User: A phenylalanine on a helix marks the site where this nanobody meets its target, a bacterial ryanodine receptor Ryr domain-containing protein.

Target: MKIQEIASVCHEANRELCNALRDPSQRPWMEAEEWQRASAIAGVQFCLDNPKAPASANHNAWLKQKKAEGWVYGGVKDPVKKTHPCMVPYKDLPKEQQAKDHLFKAIVSALAPLLEG

Starting nanobody: EVQLVESGGGVVQPGGSLRLSCAASGFIFSTFLMSWVRQAPGKGPEWVSSIMSSGSLKLYADSVKGRFTISRDNSKNTLYLQMNSLRPEDTALYYCAKEFPYRFDFEYSSQGTLVTVSS

Computed backbone of the complex, before any changes:
Amino acid sequence: MKIQEIASVCHEANRELCNALRDPSQRPWMEAEEWQRASAIAGVQFCLDNPKAPASANHNAWLKQKKAEGWVYGGVKDPVKKTHPCMVPYKDLPKEQQAKDHLFKAIVSALAPLLEG
Amino acid sequence: EVQLVESGGGVVQPGGSLRLSCAASGFIFSTFLMSWVRQAPGKGPEWVSSIMSSGSLKLYADSVKGRFTISRDNSKNTLYLQMNSLRPEDTALYYCAKEFPYRFDFEYSSQGTLVTVSS
Repeated sequence: MKIQEIASVCHEANRELCNALRDPSQRPWMEAEEWQRASAIAGVQFCLDNPKAPASANHNAWLKQKKAEGWVYGGVKDPVKKTHPCMVPYKDLPKEQQAKDHLFKAIVSALAPLLEG
Repeated sequence: EVQLVESGGGVVQPGGSLRLSCAASGFIFSTFLMSWVRQAPGKGPEWVSSIMSSGSLKLYADSVKGRFTISRDNSKNTLYLQMNSLRPEDTALYYCAKEFPYRFDFEYSSQGTLVTVSS
């Protein structure tokens, strides 16, 4: 398998999970914007480079940096007020959001042995 | 304080080249996926290119593949975009942005550097 194929599996799994949670906003892989596909591919590469990192690692690093930038929790993302709804500890993110992180990592780990090269 | 400061924009003729730089401070540059985004007059933001924190993977929008090269120097906290074979449609305000891999949330905030491609 190629890395972009692993990324497409991750994307489609997340899309179906979102549908189950009544969020139909995700487009099929081939209809996703180029930046969304690129972000998924970069996410797969991150998991391959960091196989022992927990599912929370990216959120915790993001949270630390946003706090240093002066961002605080707010129900709506507002760059002027520097508020963001995900400015909470990982354990306080909605369970469905945490599940998405675990699902992504699990799929990459399962498919990594099938990578070409 | 986090700062992303773009430079290297200017006016060039079609077929010309420019090299953009983004100087980063106030965060651990080497841990972030970095991206270039551009916004043409009257249009929405368009993703251009991304590079992994280690530089191990580089990704490009189809519109710039083969013409643009993204790079980074983690020792200098600097992101680069080498733009060759420039076309009038590359005219835009160019921004750098930082992103976490697992986050499917695109974020950017900066003044940008203007690239104008015209004869």

Expert: Every structure and effect on binding here is computed, not measured. Numbering is sequential along each chain, not by antibody convention. Swapped residues are always the binder's, and those they touch are the target's.

User: The first round swaps serine 56 to phenylalanine and tyrosine 102 to phenylalanine. Ser56 has no lasting contact; Tyr102 rests on target Phe104. Is predicted binding stronger or weaker?

Expert: Weaker, so the starting design stays. The variant cannot be placed reliably. Position 102 loses only a hydroxyl, making the added bulk at 56 the likelier cause.

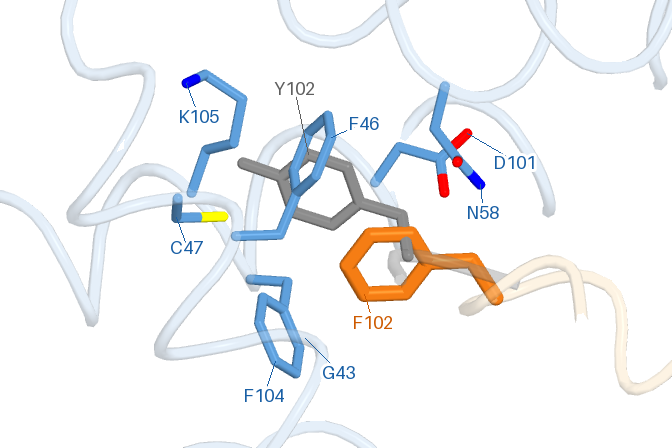
Tyrosine 102 to phenylalanine near target Phe46 and Phe104, with the old side chain gray, the new orange and the target blue. In every panel, a dashed line is a polar contact in that particular model; the text goes by what most predictions agree on, which may be fewer bonds.

User: Take tyrosine 102 to glutamine, phenylalanine 104 to valine, phenylalanine 106 to glutamine and glutamate 107 to tryptophan. Besides Tyr102's contact, binder Phe104 grazes Trp35 and Ser39, and Glu107 forms a salt bridge with Lys66. Does the variant lose predicted affinity?

Expert: Yes, affinity is lost, and no dependable complex emerges. Removing three aromatic rings and a charge pair may be too much.

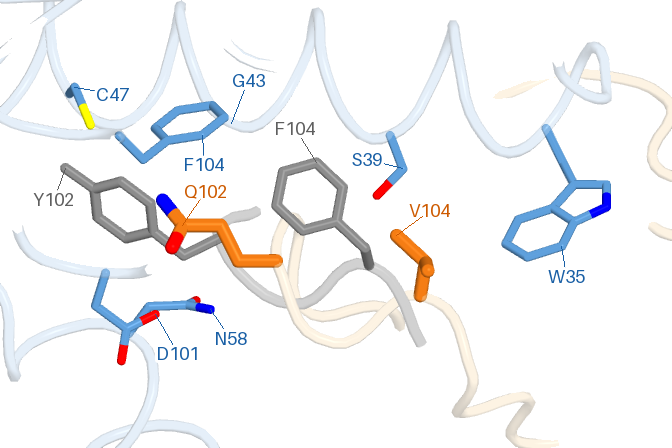
Tyrosine 102 to glutamine and phenylalanine 104 to valine, near target Trp35, Ser39 and Phe104.

User: Ile28 has no regular partner, and Leu57 lies against Gln45. Categorise isoleucine 28 to tyrosine with leucine 57 to proline: affinity-enhancing, affinity-reducing or affinity-neutral.

Expert: Affinity-reducing, in the prediction, with uncertain placement. Proline may distort the backbone beside the target helix, though neither swap is isolated.

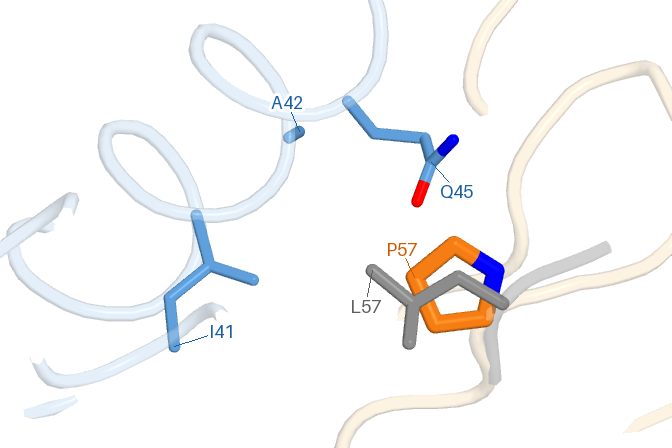
Leucine 57 to proline, near target Ile41, Ala42 and Gln45.

User: Consider methionine 52 to leucine, serine 54 to asparagine and tyrosine 102 to phenylalanine. Met52 covers Ala42, Gln45 and Phe46, Ser54 is unengaged, and Tyr102 meets target Phe104. True or false: predicted binding strengthens.

Expert: False; it is essentially unchanged, and nothing is kept. Phe102 adds contacts with Gly43, Phe46, Cys47 and Asn58, and Asn54 hydrogen-bonds to Asp49, but Leu52 leaves Phe46. Gains and losses may cancel.

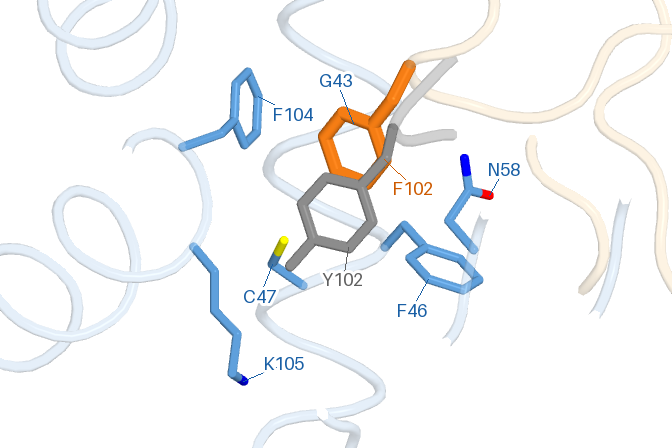
Tyrosine 102 to phenylalanine, among target Gly43, Phe46, Cys47 and Phe104.

User: Now phenylalanine 27 to isoleucine, phenylalanine 32 to glycine, leucine 33 to lysine and leucine 59 to asparagine. Phe27 brushes Gln65, Phe32 leans on it, Leu33 meets Ala42, and Leu59 covers Ala38 and Ile41. Would this be a step backward?

Expert: Yes, predicted binding worsens, with no clear docking arrangement. Charged and polar groups probably suit that nonpolar helix face poorly.

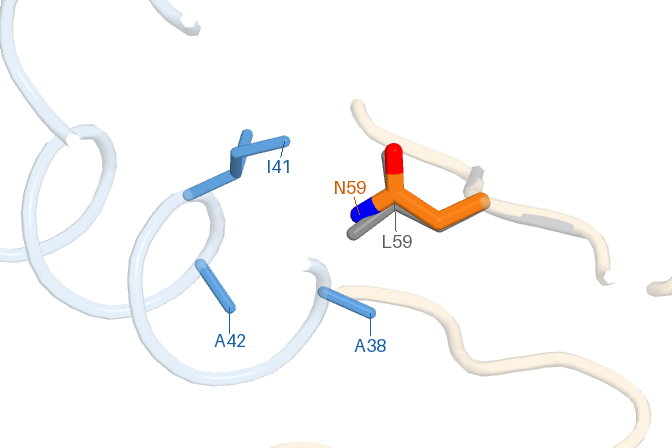
Leucine 59 to asparagine, overlaid on the earlier pose beside target Ala38 and Ile41.

User: Try phenylalanine 100 to leucine and arginine 103 to leucine. Phe100 sits against Asn58, Ala61 and Trp62; Arg103 hydrogen-bonds to His59. Is modelled binding worse than for the best design so far?

Expert: No, they're comparable, and the starting design stays. Leu100 lies against Ala38 and Ser39 instead, while Leu103 skims His84 and Cys86. The new packing may offset what is lost.

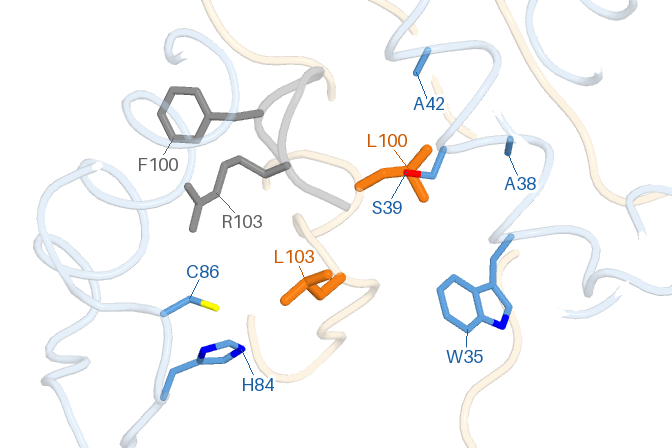
Phenylalanine 100 to leucine and arginine 103 to leucine near target Ala38, Ser39 and His84, with the old binder overlaid on the new pose.

User: Next come phenylalanine 27 to leucine, leucine 57 to tyrosine, phenylalanine 100 to arginine and tyrosine 102 to methionine. The old residues touch, respectively, Gln65 lightly, Gln45, the Trp62 patch and target Phe104. Stronger or weaker?

Expert: Weaker, by prediction, and the new contacts are uncertain. Burying arginine's charge where a ring sat could contribute.

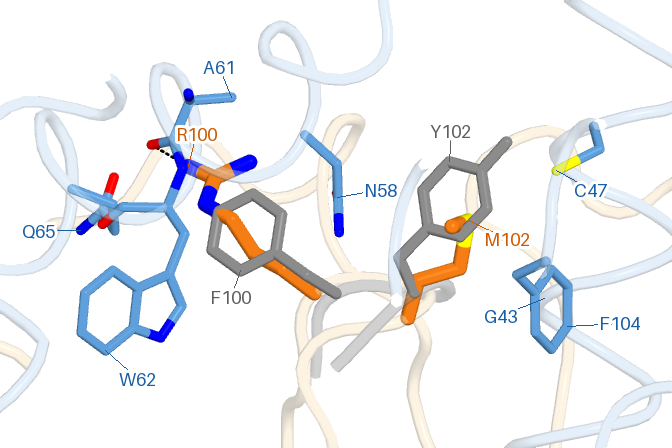
Phenylalanine 100 to arginine and tyrosine 102 to methionine, near target Trp62 and Phe104.

User: Beside Phe100 on the Trp62 patch, binder Pro101 touches Phe46. Does phenylalanine 100 to aspartate with proline 101 to methionine lose affinity?

Expert: Yes, computed affinity falls, without a trustworthy pose. Aspartate is costly to pull out of water, and losing proline may loosen the loop.

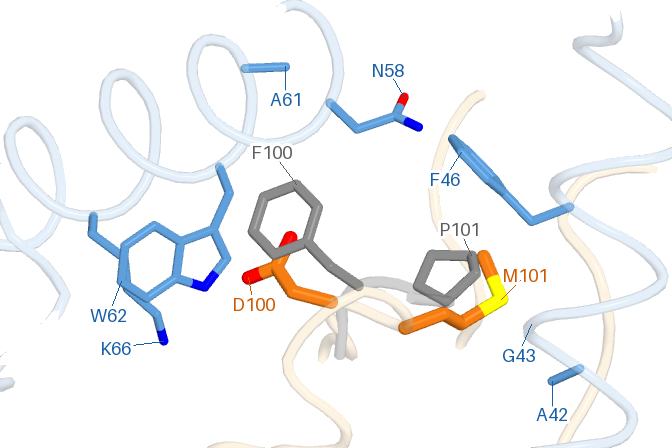
Phenylalanine 100 to aspartate and proline 101 to methionine, near target Phe46 and Trp62.

User: Leu59 covers Ala38 and Ile41, while Glu99 just reaches Ser39. How would you categorise leucine 59 to glutamate with glutamate 99 to tyrosine?

Expert: Strongly affinity-reducing, as modelled. No reliable complex shows why, but a charge against that nonpolar patch, or crowding by tyrosine, could be responsible.

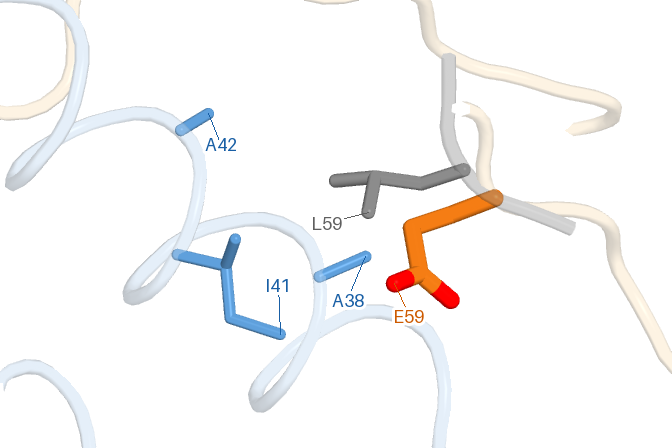
Leucine 59 to glutamate, near target Ala38, Ile41 and Ala42.

User: This round combines serine 54 to asparagine, tyrosine 102 to phenylalanine and phenylalanine 106 to leucine. Only Tyr102 has a steady partner, target Phe104. True or false: binding strengthens.

Expert: True, predicted binding improves, and all three carry forward. Phe102 nestles among Gly43, Phe46, Cys47, Asn58 and target Phe104, Leu106 meets Trp35, and Asn54 grazes Asp49. The swaps at 54 and 102 brought no gain alongside Leu52, so leucine's nonpolar contact with the tryptophan ring plausibly matters.

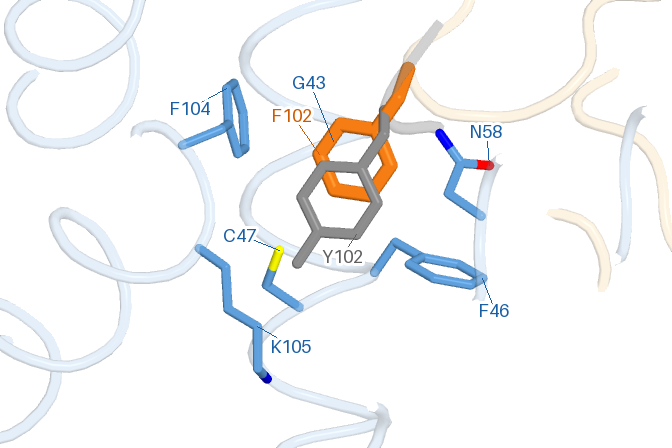
Tyrosine 102 to phenylalanine, among target Phe46, Cys47, Asn58 and Phe104.

User: Met52 touches Ala42, Gln45 and Phe46; Pro101 touches Phe46, and its backbone now hydrogen-bonds to Asn58. Would methionine 52 to leucine with proline 101 to isoleucine be a step backward?

Expert: No, a large predicted step forward, and both are kept. Ile101 retains the hydrogen bond and spans Ala42, Gly43 and Phe46, while Leu52 holds Ala42 and Gln45. Alanine and glycine leave a hollow on the helix that isoleucine probably fills well, though the pair shares the credit.

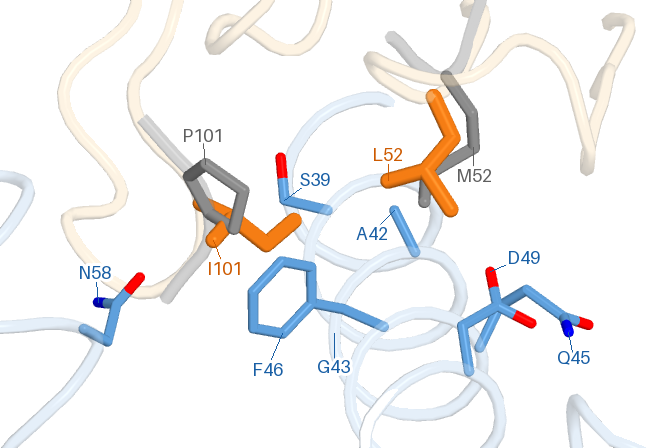
Methionine 52 to leucine and proline 101 to isoleucine, near target Ala42, Gly43 and Phe46.

User: Take leucine 59 to serine, glutamate 99 to lysine, phenylalanine 100 to isoleucine and aspartate 105 to serine. Leu59 and Phe100 cover the Ile41 and Trp62 patches, Glu99 hydrogen-bonds to Ser39, and Asp105 pairs with Lys77. Is this worse than the best design so far?

Expert: Yes, far worse in predicted binding, with no settled pose. Shrinking two nonpolar side chains while removing two acids probably undoes too many interactions.

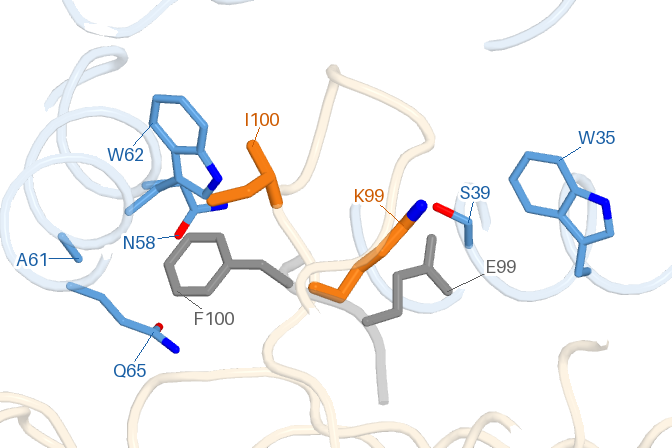
Glutamate 99 to lysine and phenylalanine 100 to isoleucine, near target Ser39 and Trp62.

User: Now phenylalanine 32 to leucine, serine 53 to glycine, arginine 103 to serine and aspartate 105 to glutamate. Phe32 meets Gln65, Ser53 lacks a partner, Arg103 now lies on Trp62, and Asp105 pairs with Lys77. Stronger or weaker?

Expert: Stronger, as computed, and all four are kept. Leu32 and Glu105 keep the old partners, while Gly53 and Ser103 make no lasting contact. Binder Ile28 gains Lys64 and Ala68, but Ile101 loses its hydrogen bond. The loops may settle better; the contacts don't single out a cause.

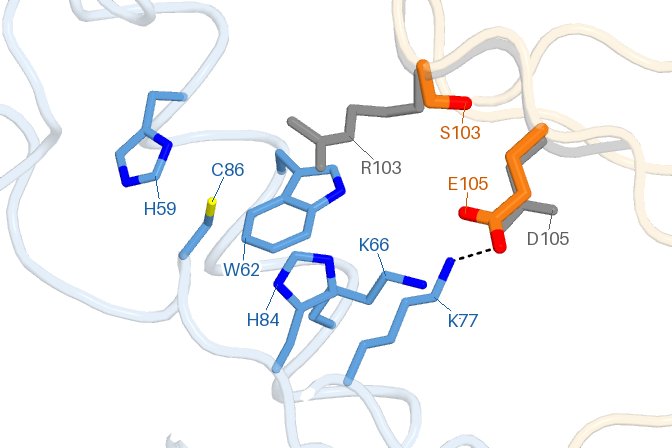
Arginine 103 to serine and aspartate 105 to glutamate, near target Trp62 and Lys77.

User: Consider leucine 33 to tryptophan, asparagine 54 to arginine and phenylalanine 102 to asparagine. Leu33 touches Ser39 and Ala42, Asn54 hydrogen-bonds to Asp49, and Phe102 fills the pocket beside Phe46. Is affinity lost?

Expert: Yes, predicted affinity drops sharply. Asn102 only skims the target, Arg54 loses the hydrogen bond, and although Trp33 adds Ala38, binder Leu52 and Ile28 lose packing. An underfilled pocket and crowding by tryptophan are both plausible causes.

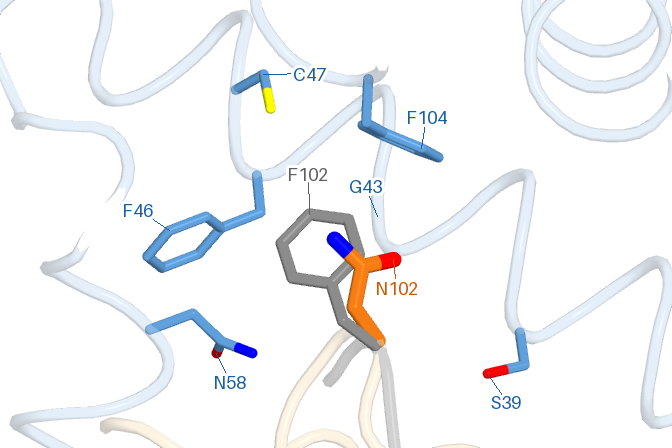
Phenylalanine 102 to asparagine, near target Gly43, Phe46 and Phe104.

User: Ile28 lies along Lys64, Gln65 and Ala68, Leu32 meets Gln65, and Leu106 meets Trp35. Categorise isoleucine 28 to glutamine, leucine 32 to asparagine and leucine 106 to isoleucine together.

Expert: Affinity-neutral, by prediction, so none is kept. Gln28 merely brushes Gln65, but Asn32 hydrogen-bonds to it and Ile106 holds Trp35. New polar contacts may repay the lost packing.

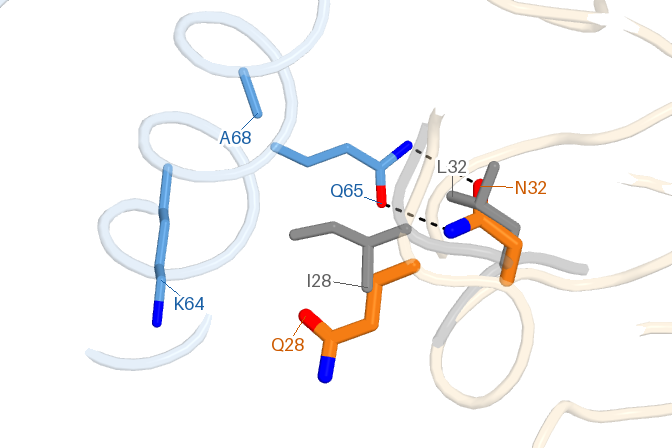
Isoleucine 28 to glutamine and leucine 32 to asparagine, near target Lys64, Gln65 and Ala68.

User: Try phenylalanine 27 to tryptophan, isoleucine 28 to leucine, leucine 57 to valine and leucine 59 to isoleucine. Phe27 touches Glu69; Ile28 touches Lys64, Gln65 and Ala68; Leu57 touches Ile41, Ala42 and Gln45; Leu59 touches Ala38 and Ile41. True or false: binding strengthens.

Expert: False; modelled binding gets weaker. Trp27 shifts to Lys64 and Gln65, and Ile59 adds Ala42, but Leu28 keeps only Gln65 and Val57 loses Ile41. Shape seems to matter even among nonpolar side chains.

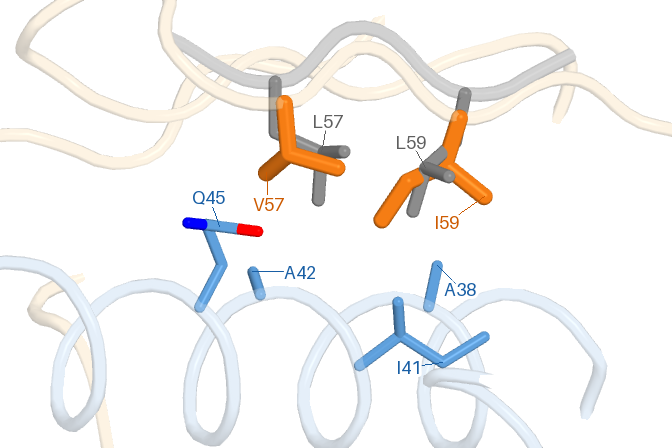
Leucine 57 to valine and leucine 59 to isoleucine, near target Ala38, Ile41 and Gln45.

User: Which design is best overall?

Expert: The one from round thirteen, which includes the swaps from rounds ten and eleven and is predicted to bind far better than the start.

Its sequence: EVQLVESGGGVVQPGGSLRLSCAASGFIFSTLLMSWVRQAPGKGPEWVSSILGNGSLKLYADSVKGRFTISRDNSKNTLYLQMNSLRPEDTALYYCAKEFIFSFELEYSSQGTLVTVSS

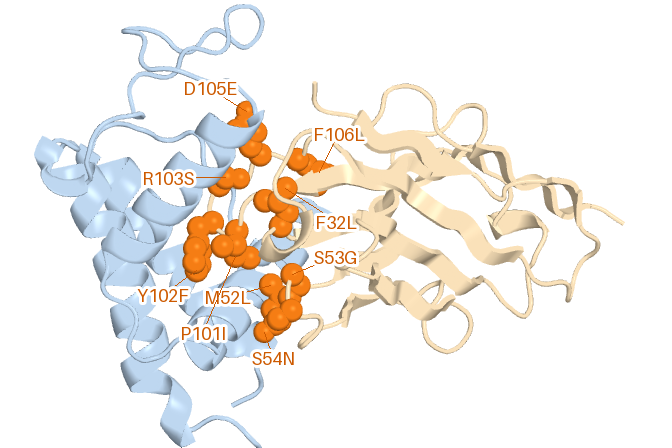
The whole final complex, with the target pale blue, the binder pale orange and side chains that differ from the start as orange spheres.

User: What does this target want from a binder?

Expert: The predictions favor close nonpolar packing around target Phe46, from binder Ile101 and Phe102, with Phe100 against target Trp62. Binder leucines at 33, 52, 57, 59 and 106 cover the target helix from Trp35 to Gln45. Polar partners surround this core: binder Asn54 and Ser56 for Asp49, Glu99 for Ser39, Lys98 for Glu69, and an acid at 105 for Lys77.

Binder positions 32 and 103 look tolerant, and leucine can serve at 100. The predictions disfavor charge at 100, polar replacements at 59 or 102, and lysine or tryptophan at 33. Because the swaps always come in groups, each of these preferences is an inference.